Side-chain edits to a nanobody against the PTS system lactose-specific EIIA component

The target, the lactose-specific EIIA component, has the sequence: MGSKKNIQELALKMIGFAGDAFSYYFQALDEAKKHNYTECDNILKNGDNSLNQAHKLQTDLITKEVNGEDTEYSILMVHAQDHLMNAILAKKLVIELIDINKKLEKR

The binder, a 122-residue nanobody, starts as: EVQLQASGGGFVQPGGSLRLSCAASGATFKLRSMGWFRQAPGKEREFVSAISEGVLVIHYYADSVKGRFTISRDNSKNTVYLQMNSLRAEDTATYYCAWSKYGSLTGNYDYWGQGTQVTVSS

In silico complex, binder last:
């Protein structure tokens, strides 16, 4: 009666944490572009914390589906996976862009 | 340049209702999120609710307000609303709307409106 609603609530939390991580990573890049590398590093840590929480919730959601939610397909769960993958990609790209920015400054 | 104007605060008795509005100008809502935060005197600002933008619109709520508050938006007016029902004394605070450049929901927001006071008292 409420199992699909519970899975959807977990998927929503995963989307939220992944979205937060994505936003933190780009905010960190904004700080790096202003030469605020201490704040950049602090924001990157916040991004990593949010990303880890999204990953944990993804694992919990998958476990619930495997344990008996086979007929309660959730498009929201698919959307949550897309958000997580976007946040992971954003992390990788932002780290490289920050490194490039530092190298340009040393010139 | 994003500008946010929050309104709709006031005095209300416990159990009452208020509807906050946040009108945005100078940006698009697409691929961005808006949220409501509140700060009571002597306390840190806390998350209340957020609404995402994009292909799928997601509504988020802090546990303390879930079931009592409803966030919505009207894209034709570039306005986000917070319908607050079953208000309690602990809901007394200055309420701020905010807009996230990169789509944060509970994290840091980039643009902030002025606060609107909500006071719940007998």
């Amino acid at each position: 009666m409420g199992s699909k609603k519970n899975i959807q609530e977990l998927a929503l939390k995963m989307i939220g944490f992944a979205g937060d991580a994505f936003s933190y990573y780009f905010q960190a890049l904004d700080e790096a572009k202003k030469h605020n590398y201490t704040e950049c590093d602090n924001i990157l840590k916040n991004g990593d914390n949010s990303l880890n929480q999204a990953h944990k919730l993804q694992t919990d959601l998958i476990t619930k589906e495997v344990n008996g939610e086979d007929t309660e397909y959730s498009i929201l769960m698919v959307h949550a996976q897309d958000h997580l993958m976007n946040a992971i990609l954003a992390k990788k790209l932002v780290i490289e862009l920050i490194d490039i920015n530092k190298k340009l400054e040393k010139r | 340049e994003v500008q946010l104007q929050a309104s709709g605060g006031g005095f209300v008795q416990p159990g009452g209702s208020l509807r906050l509005s946040c009108a945005a100008s100078g940006a698009t809502f697409k691929l961005r999120s808006m949220g409501w935060f509140r700060q009571a005197p002597g306390k840190e600002r806390e998350f209340v609710s957020a609404i995402s933008e994009g292909v799928l619109v997601i509504h988020y709520y802090a546990d303390s307000v879930k079931g009592r508050f409803t966030i919505s938006r009207d894209n034709s007016k570039n306005t986000v609303y917070l319908q607050m029902n079953s208000l309690r004394a602990e809901d007394t605070a200055t309420y701020y709307c905010a807009w996230s450049k990169y789509g944060s929901l509970t994290g840091n927001y980039d643009y902030w409106g002025q606060g609107t006071q909500v006071t719940v008292s007998s």

Numbering is sequential along each chain and follows no antibody scheme. The site is helical, comprising target residues from Glu9 to Asp30 together with His79, and the binder meets it mainly through its CDR3 loop. All structures and outcomes here are computed, and none comes from an assay. Each design is compared with the parent sequence, meaning the best so far.

The first design makes the edit Y102S in CDR3, where the tyrosine lies against target Ser23, Phe26, Gln27 and Asp30 and hydrogen-bonds to that aspartate. Predicted binding is far weaker, and no reliable pose emerges. Serine is probably too short to cover this patch, and the edit is dropped.

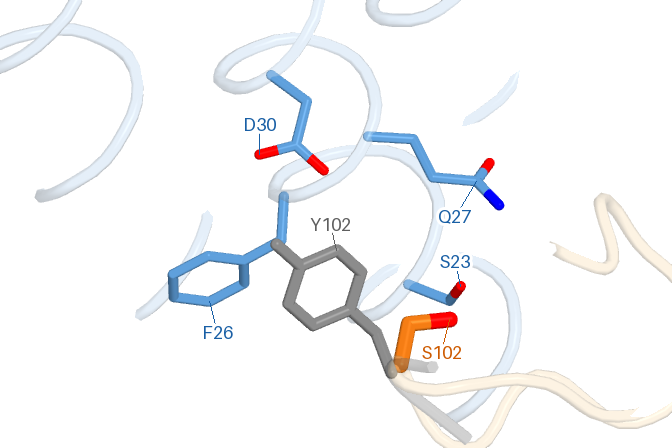
Y102S is overlaid on the parent pose, with the old side chain gray, the new one orange, and target Ser23, Phe26, Gln27 and Asp30 blue. The close-ups each come from a single predicted structure, whose polar contacts are dashed; the discussion ignores those that don't recur across predictions.

In CDR2, L56A shortens a leucine that rests on target His79. Predicted binding is essentially unchanged, and the parent sequence stays. Alanine makes no lasting contact, while binder Leu105 gains one with target Ile15, so the histidine contact seems dispensable.

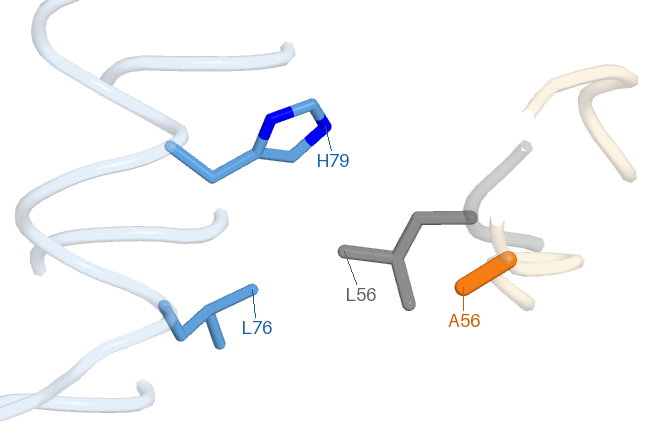
L56A is shown with target Leu76 and His79.

The next design pairs L56Q with Y102A, altering both the leucine on target His79 and the ring that reaches target Asp30. Together they are expected to hurt greatly and are discarded. The binder cannot be placed with confidence; losing the ring could explain this, although the glutamine's share is unknown.

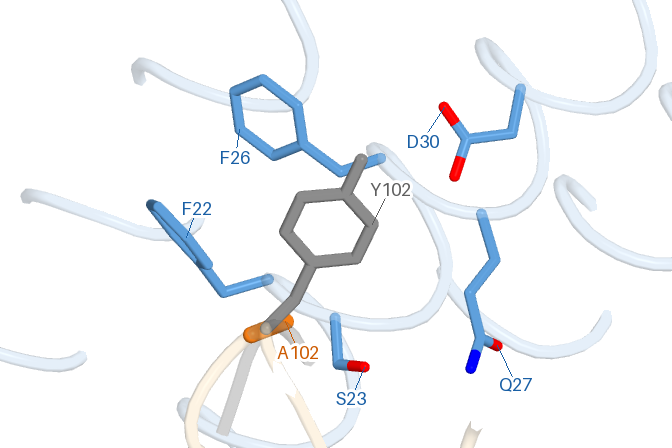
Y102A is overlaid on the parent pose near target Phe26, Gln27 and Asp30.

S104R and T106K replace two CDR3 residues that hydrogen-bond to target Asp20. The pair is predicted to diminish binding sharply, leaves no dependable pose, and is not kept. Positive charges might seem to suit an aspartate, but these long side chains may not fit where small hydroxyl-bearing ones do.

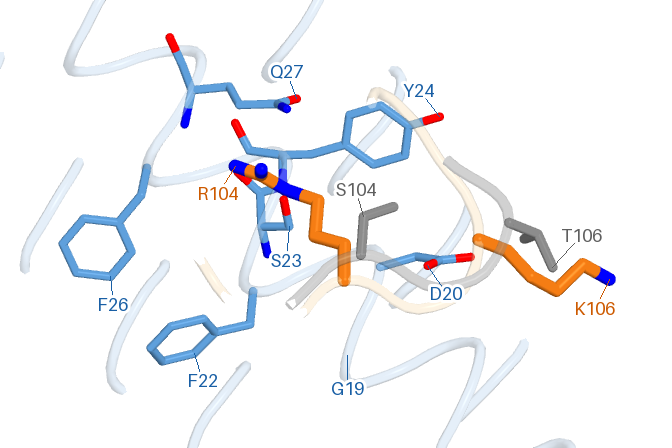
S104R and T106K are overlaid on the parent pose near target Asp20, Ser23 and Tyr24.

I58T changes a CDR2 isoleucine touching target Leu12, while S104Y changes the serine bonded to target Asp20. Predicted binding is much weaker, and the parent sequence stands. With the pose uncertain, lost hydrophobic contact and crowding by the tyrosine are both plausible causes.

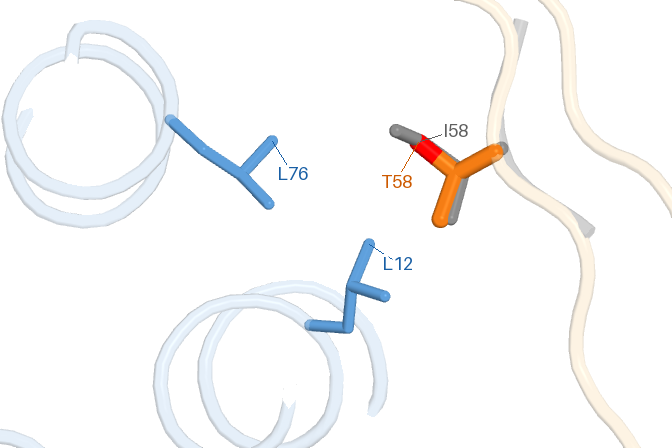
I58T is overlaid on the parent pose near target Leu12 and Leu76.

L105F and T106F put aromatic rings in place of the leucine over target Gly16 and the threonine bonded to target Asp20. This design is predicted to strengthen binding and becomes the parent sequence. Both rings lie on target Gly16, binder Phe106 also reaches target Phe17, and both backbones still bond to Asp20. Binder Lys66 gains a salt bridge to target Glu9, binder Ser104 switches from target Asp20 to Ser23, and binder Asn108 leaves target Tyr24. Glycine's lack of a side chain probably leaves a hollow that rings fill well, though neither edit can be credited alone.

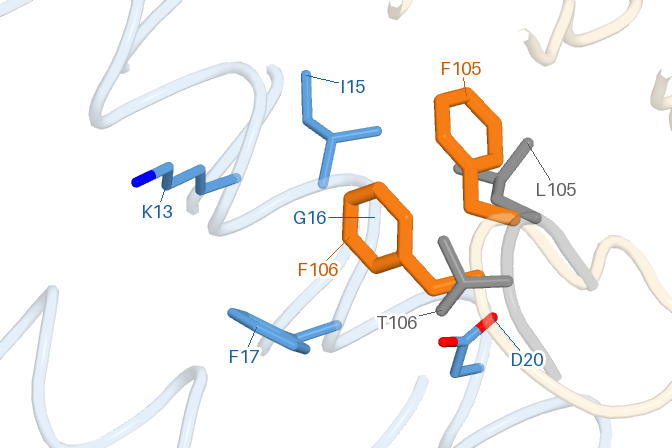
L105F and T106F are shown with target Gly16, Phe17 and Asp20.

S104D and D110F replace the binder's hydrogen-bond partners for target Ser23 and Gln27, respectively. They are predicted to weaken binding severely and are set aside. No pose is well defined, but the new aspartate may be repelled by target Asp20, and a phenylalanine side chain cannot hydrogen-bond to the glutamine.

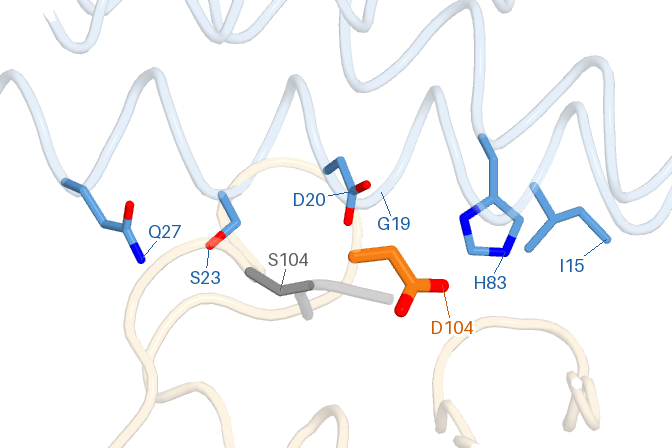
S104D is overlaid on the parent pose near target Asp20 and Ser23.

F105W enlarges a ring that sits on target Gly16. The edit is predicted to boost binding and is carried forward. Tryptophan spans target Leu12, Ile15 and Gly16 and keeps the backbone bond to Asp20, so it likely buries more hydrophobic surface. Binder Ser104 also returns from target Ser23 to Asp20, and binder Asn108 regains target Tyr24.

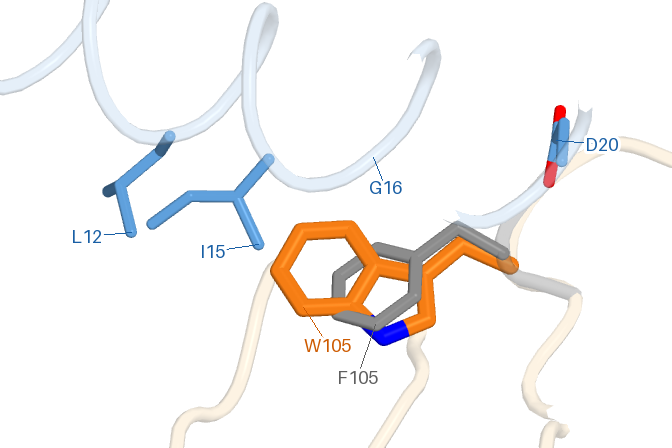
F105W is shown with target Leu12, Ile15, Gly16 and Asp20.

L56V trims the CDR2 leucine beside target His79. It is expected to make little difference, so leucine is retained. Valine, like alanine, has no persistent contact, again suggesting that this position contributes little.

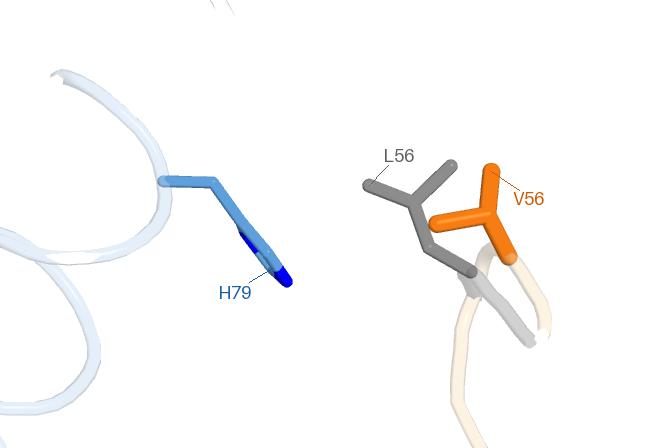
L56V is shown with target His79.

S104Q lengthens the residue bonded to target Asp20, and N108S shortens one that leans on target Tyr24 and makes a backbone hydrogen bond with Gln27. Predicted binding is far weaker, and both edits are dropped. The model settles on no clear pose, perhaps because glutamine crowds the helix or serine gives up the tyrosine contact.

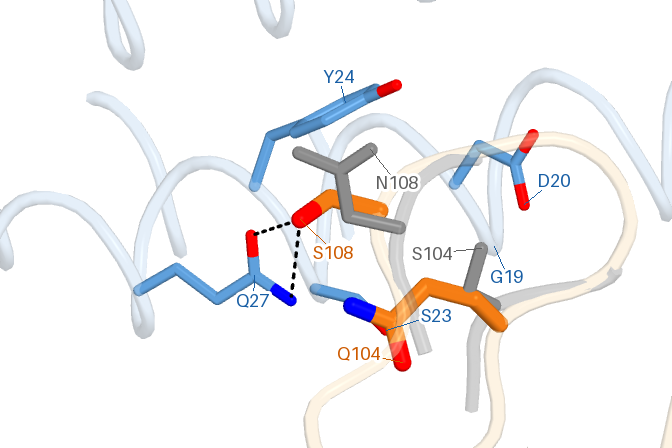
S104Q and N108S are shown with target Asp20, Tyr24 and Gln27.

Y102K, combined with S104Q, replaces the ring bonded to target Asp30 along with the serine bonded to target Asp20. The combination is expected to hurt badly, gives no trustworthy pose, and is rejected. Lysine could in principle pair with Asp30, but it presumably cannot reproduce the ring's broad contact, and glutamine may add to the harm.

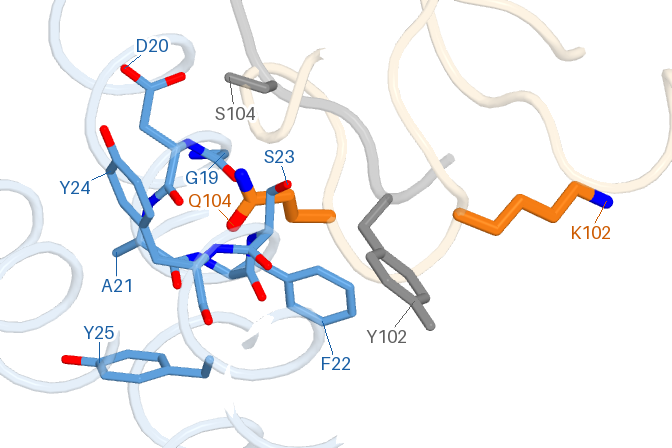
Y102K and S104Q are overlaid on the parent pose near target Asp20, Phe22 and Ser23.

M34S changes a CDR1 residue with no regular target contact, and S104T adds a methyl group to the serine bonded to target Asp20. Predicted binding is stronger, and this becomes the parent sequence. Threonine keeps the hydrogen bond, while binder Ser34 gains no target contact. The contacts do not explain the gain, which could come from either edit.

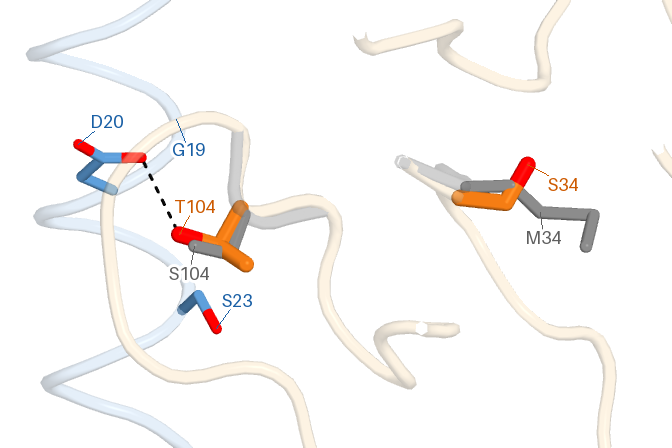
S104T and M34S are shown with target Gly19, Asp20 and Ser23.

S100R and G103I enlarge two CDR3 residues that graze target Ser23, the glycine also brushing target Gly19. They are predicted to diminish binding greatly and are not adopted. No convincing pose remains; there may be too little room, or the loop may need glycine's flexibility.

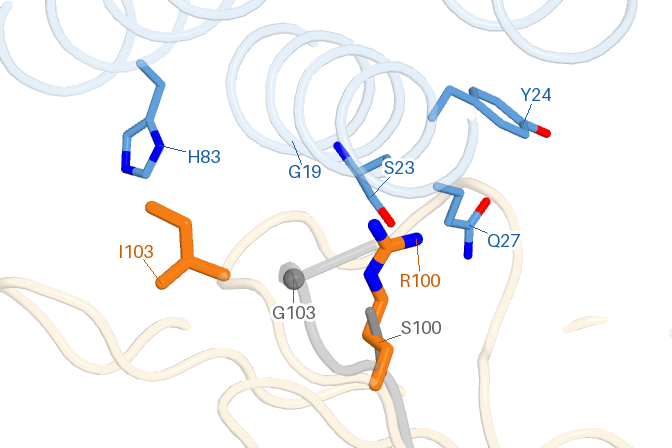
S100R and G103I are overlaid on the parent pose near target Gly19 and Ser23.

Y102L puts an aliphatic side chain in place of the ring covering target Ser23, Phe26, Gln27 and Asp30. Predicted binding is much weaker, the pose is unresolved, and tyrosine stays. Hydrophobicity alone appears insufficient, since leucine lacks both the flat ring and the hydroxyl.

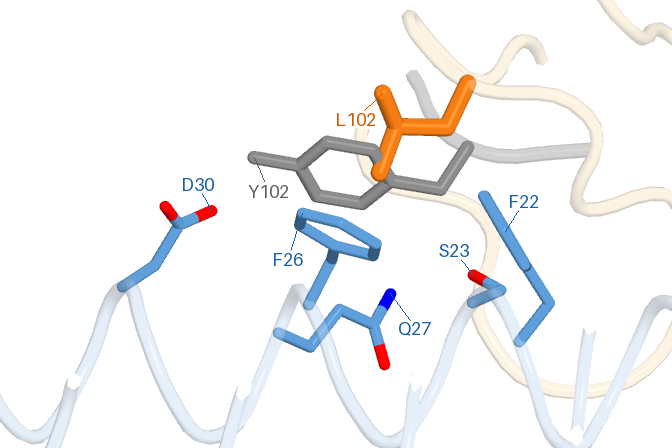
Y102L is overlaid on the parent pose near target Ser23, Phe26 and Asp30.

W105L restores leucine where tryptophan covers target Leu12, Ile15 and Gly16, while G107D replaces a glycine whose backbone bonds to target Asp20. The design is predicted to weaken binding markedly and is discarded. Both backbone bonds to Asp20 survive, but leucine covers only Gly16, and binder Lys101 loses its salt bridge to target Asp30. Binder Asp107 and Asn108 gain hydrogen bonds to target Tyr24 and Gln27, respectively, and binder Ile58 and Phe106 pick up target Leu12 and Lys13. These additions apparently cannot offset the losses, or the cost of placing another negative charge near Asp20.

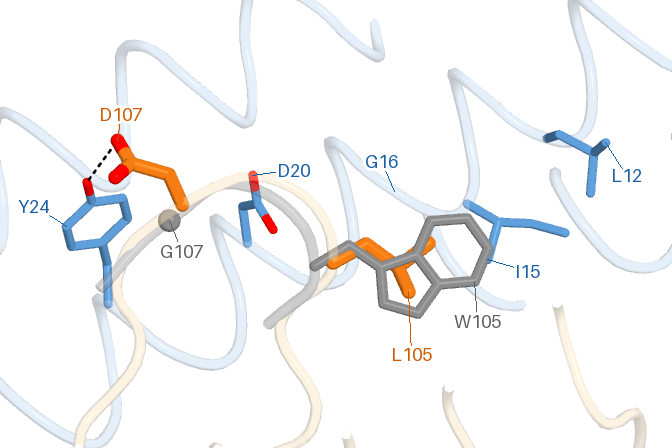
W105L and G107D are shown with target Leu12, Ile15, Gly16, Asp20 and Tyr24.

Y102N replaces the tyrosine bonded to target Asp30, and F106V the phenylalanine lying on target Gly16, Phe17 and Asp20. The edits are expected to hurt severely, so the parent sequence is unchanged. The binder has no reliable placement, plausibly because two patches lose their aromatic cover at once.

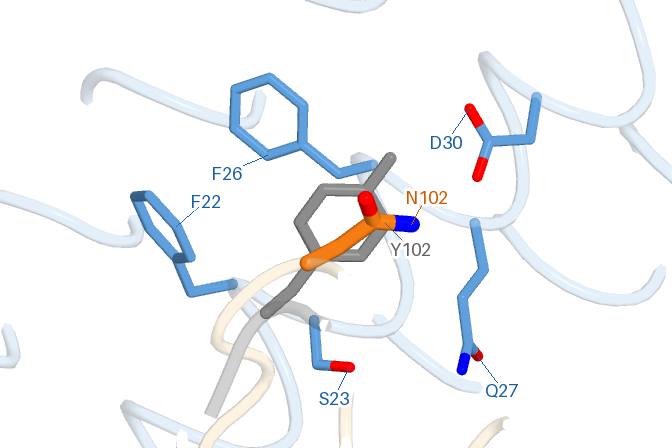
Y102N is overlaid on the parent pose near target Phe26, Gln27 and Asp30.

The best design overall carries M34S, S104T, L105W and T106F. Its interface is modelled with confidence, and its predicted binding is far stronger than that of the starting nanobody.

Its sequence is: EVQLQASGGGFVQPGGSLRLSCAASGATFKLRSSGWFRQAPGKEREFVSAISEGVLVIHYYADSVKGRFTISRDNSKNTVYLQMNSLRAEDTATYYCAWSKYGTWFGNYDYWGQGTQVTVSS

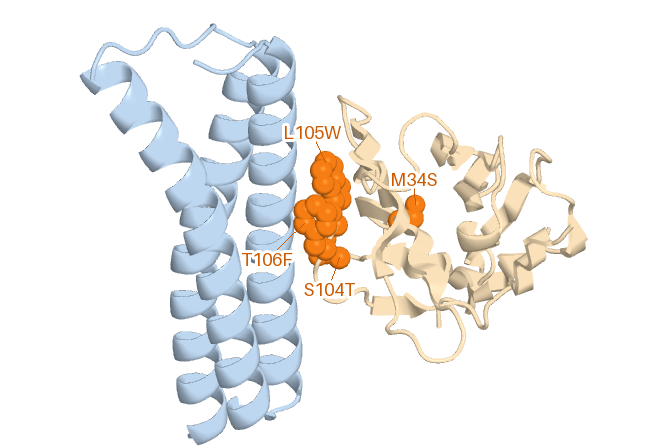
The final complex is shown with the target pale blue, the binder pale orange, and side chains that differ from the start as orange spheres.

Against this target, the predictions favor a CDR3 that lays aromatic rings along the helix and surrounds target Asp20 with hydrogen bonds. In the binder, that means tyrosine at 102, tryptophan at 105 and, on less direct evidence, phenylalanine at 106. Position 104 suits a small hydroxyl-bearing residue, which joins the backbone of 105 to 107 in holding the aspartate. Around this core, binder Tyr60 and Lys66 engage target Glu9, binder Lys101 pairs with target Asp30, and binder Asn108 and Asp110 bond to target Gln27, while binder position 56 tolerates smaller nonpolar residues. The predictions argue against replacing binder Tyr102. They also disfavor bulk or charge at 104, enlarging 100 and 103, and shrinking 105 while making 107 acidic, although these warnings rest on paired edits.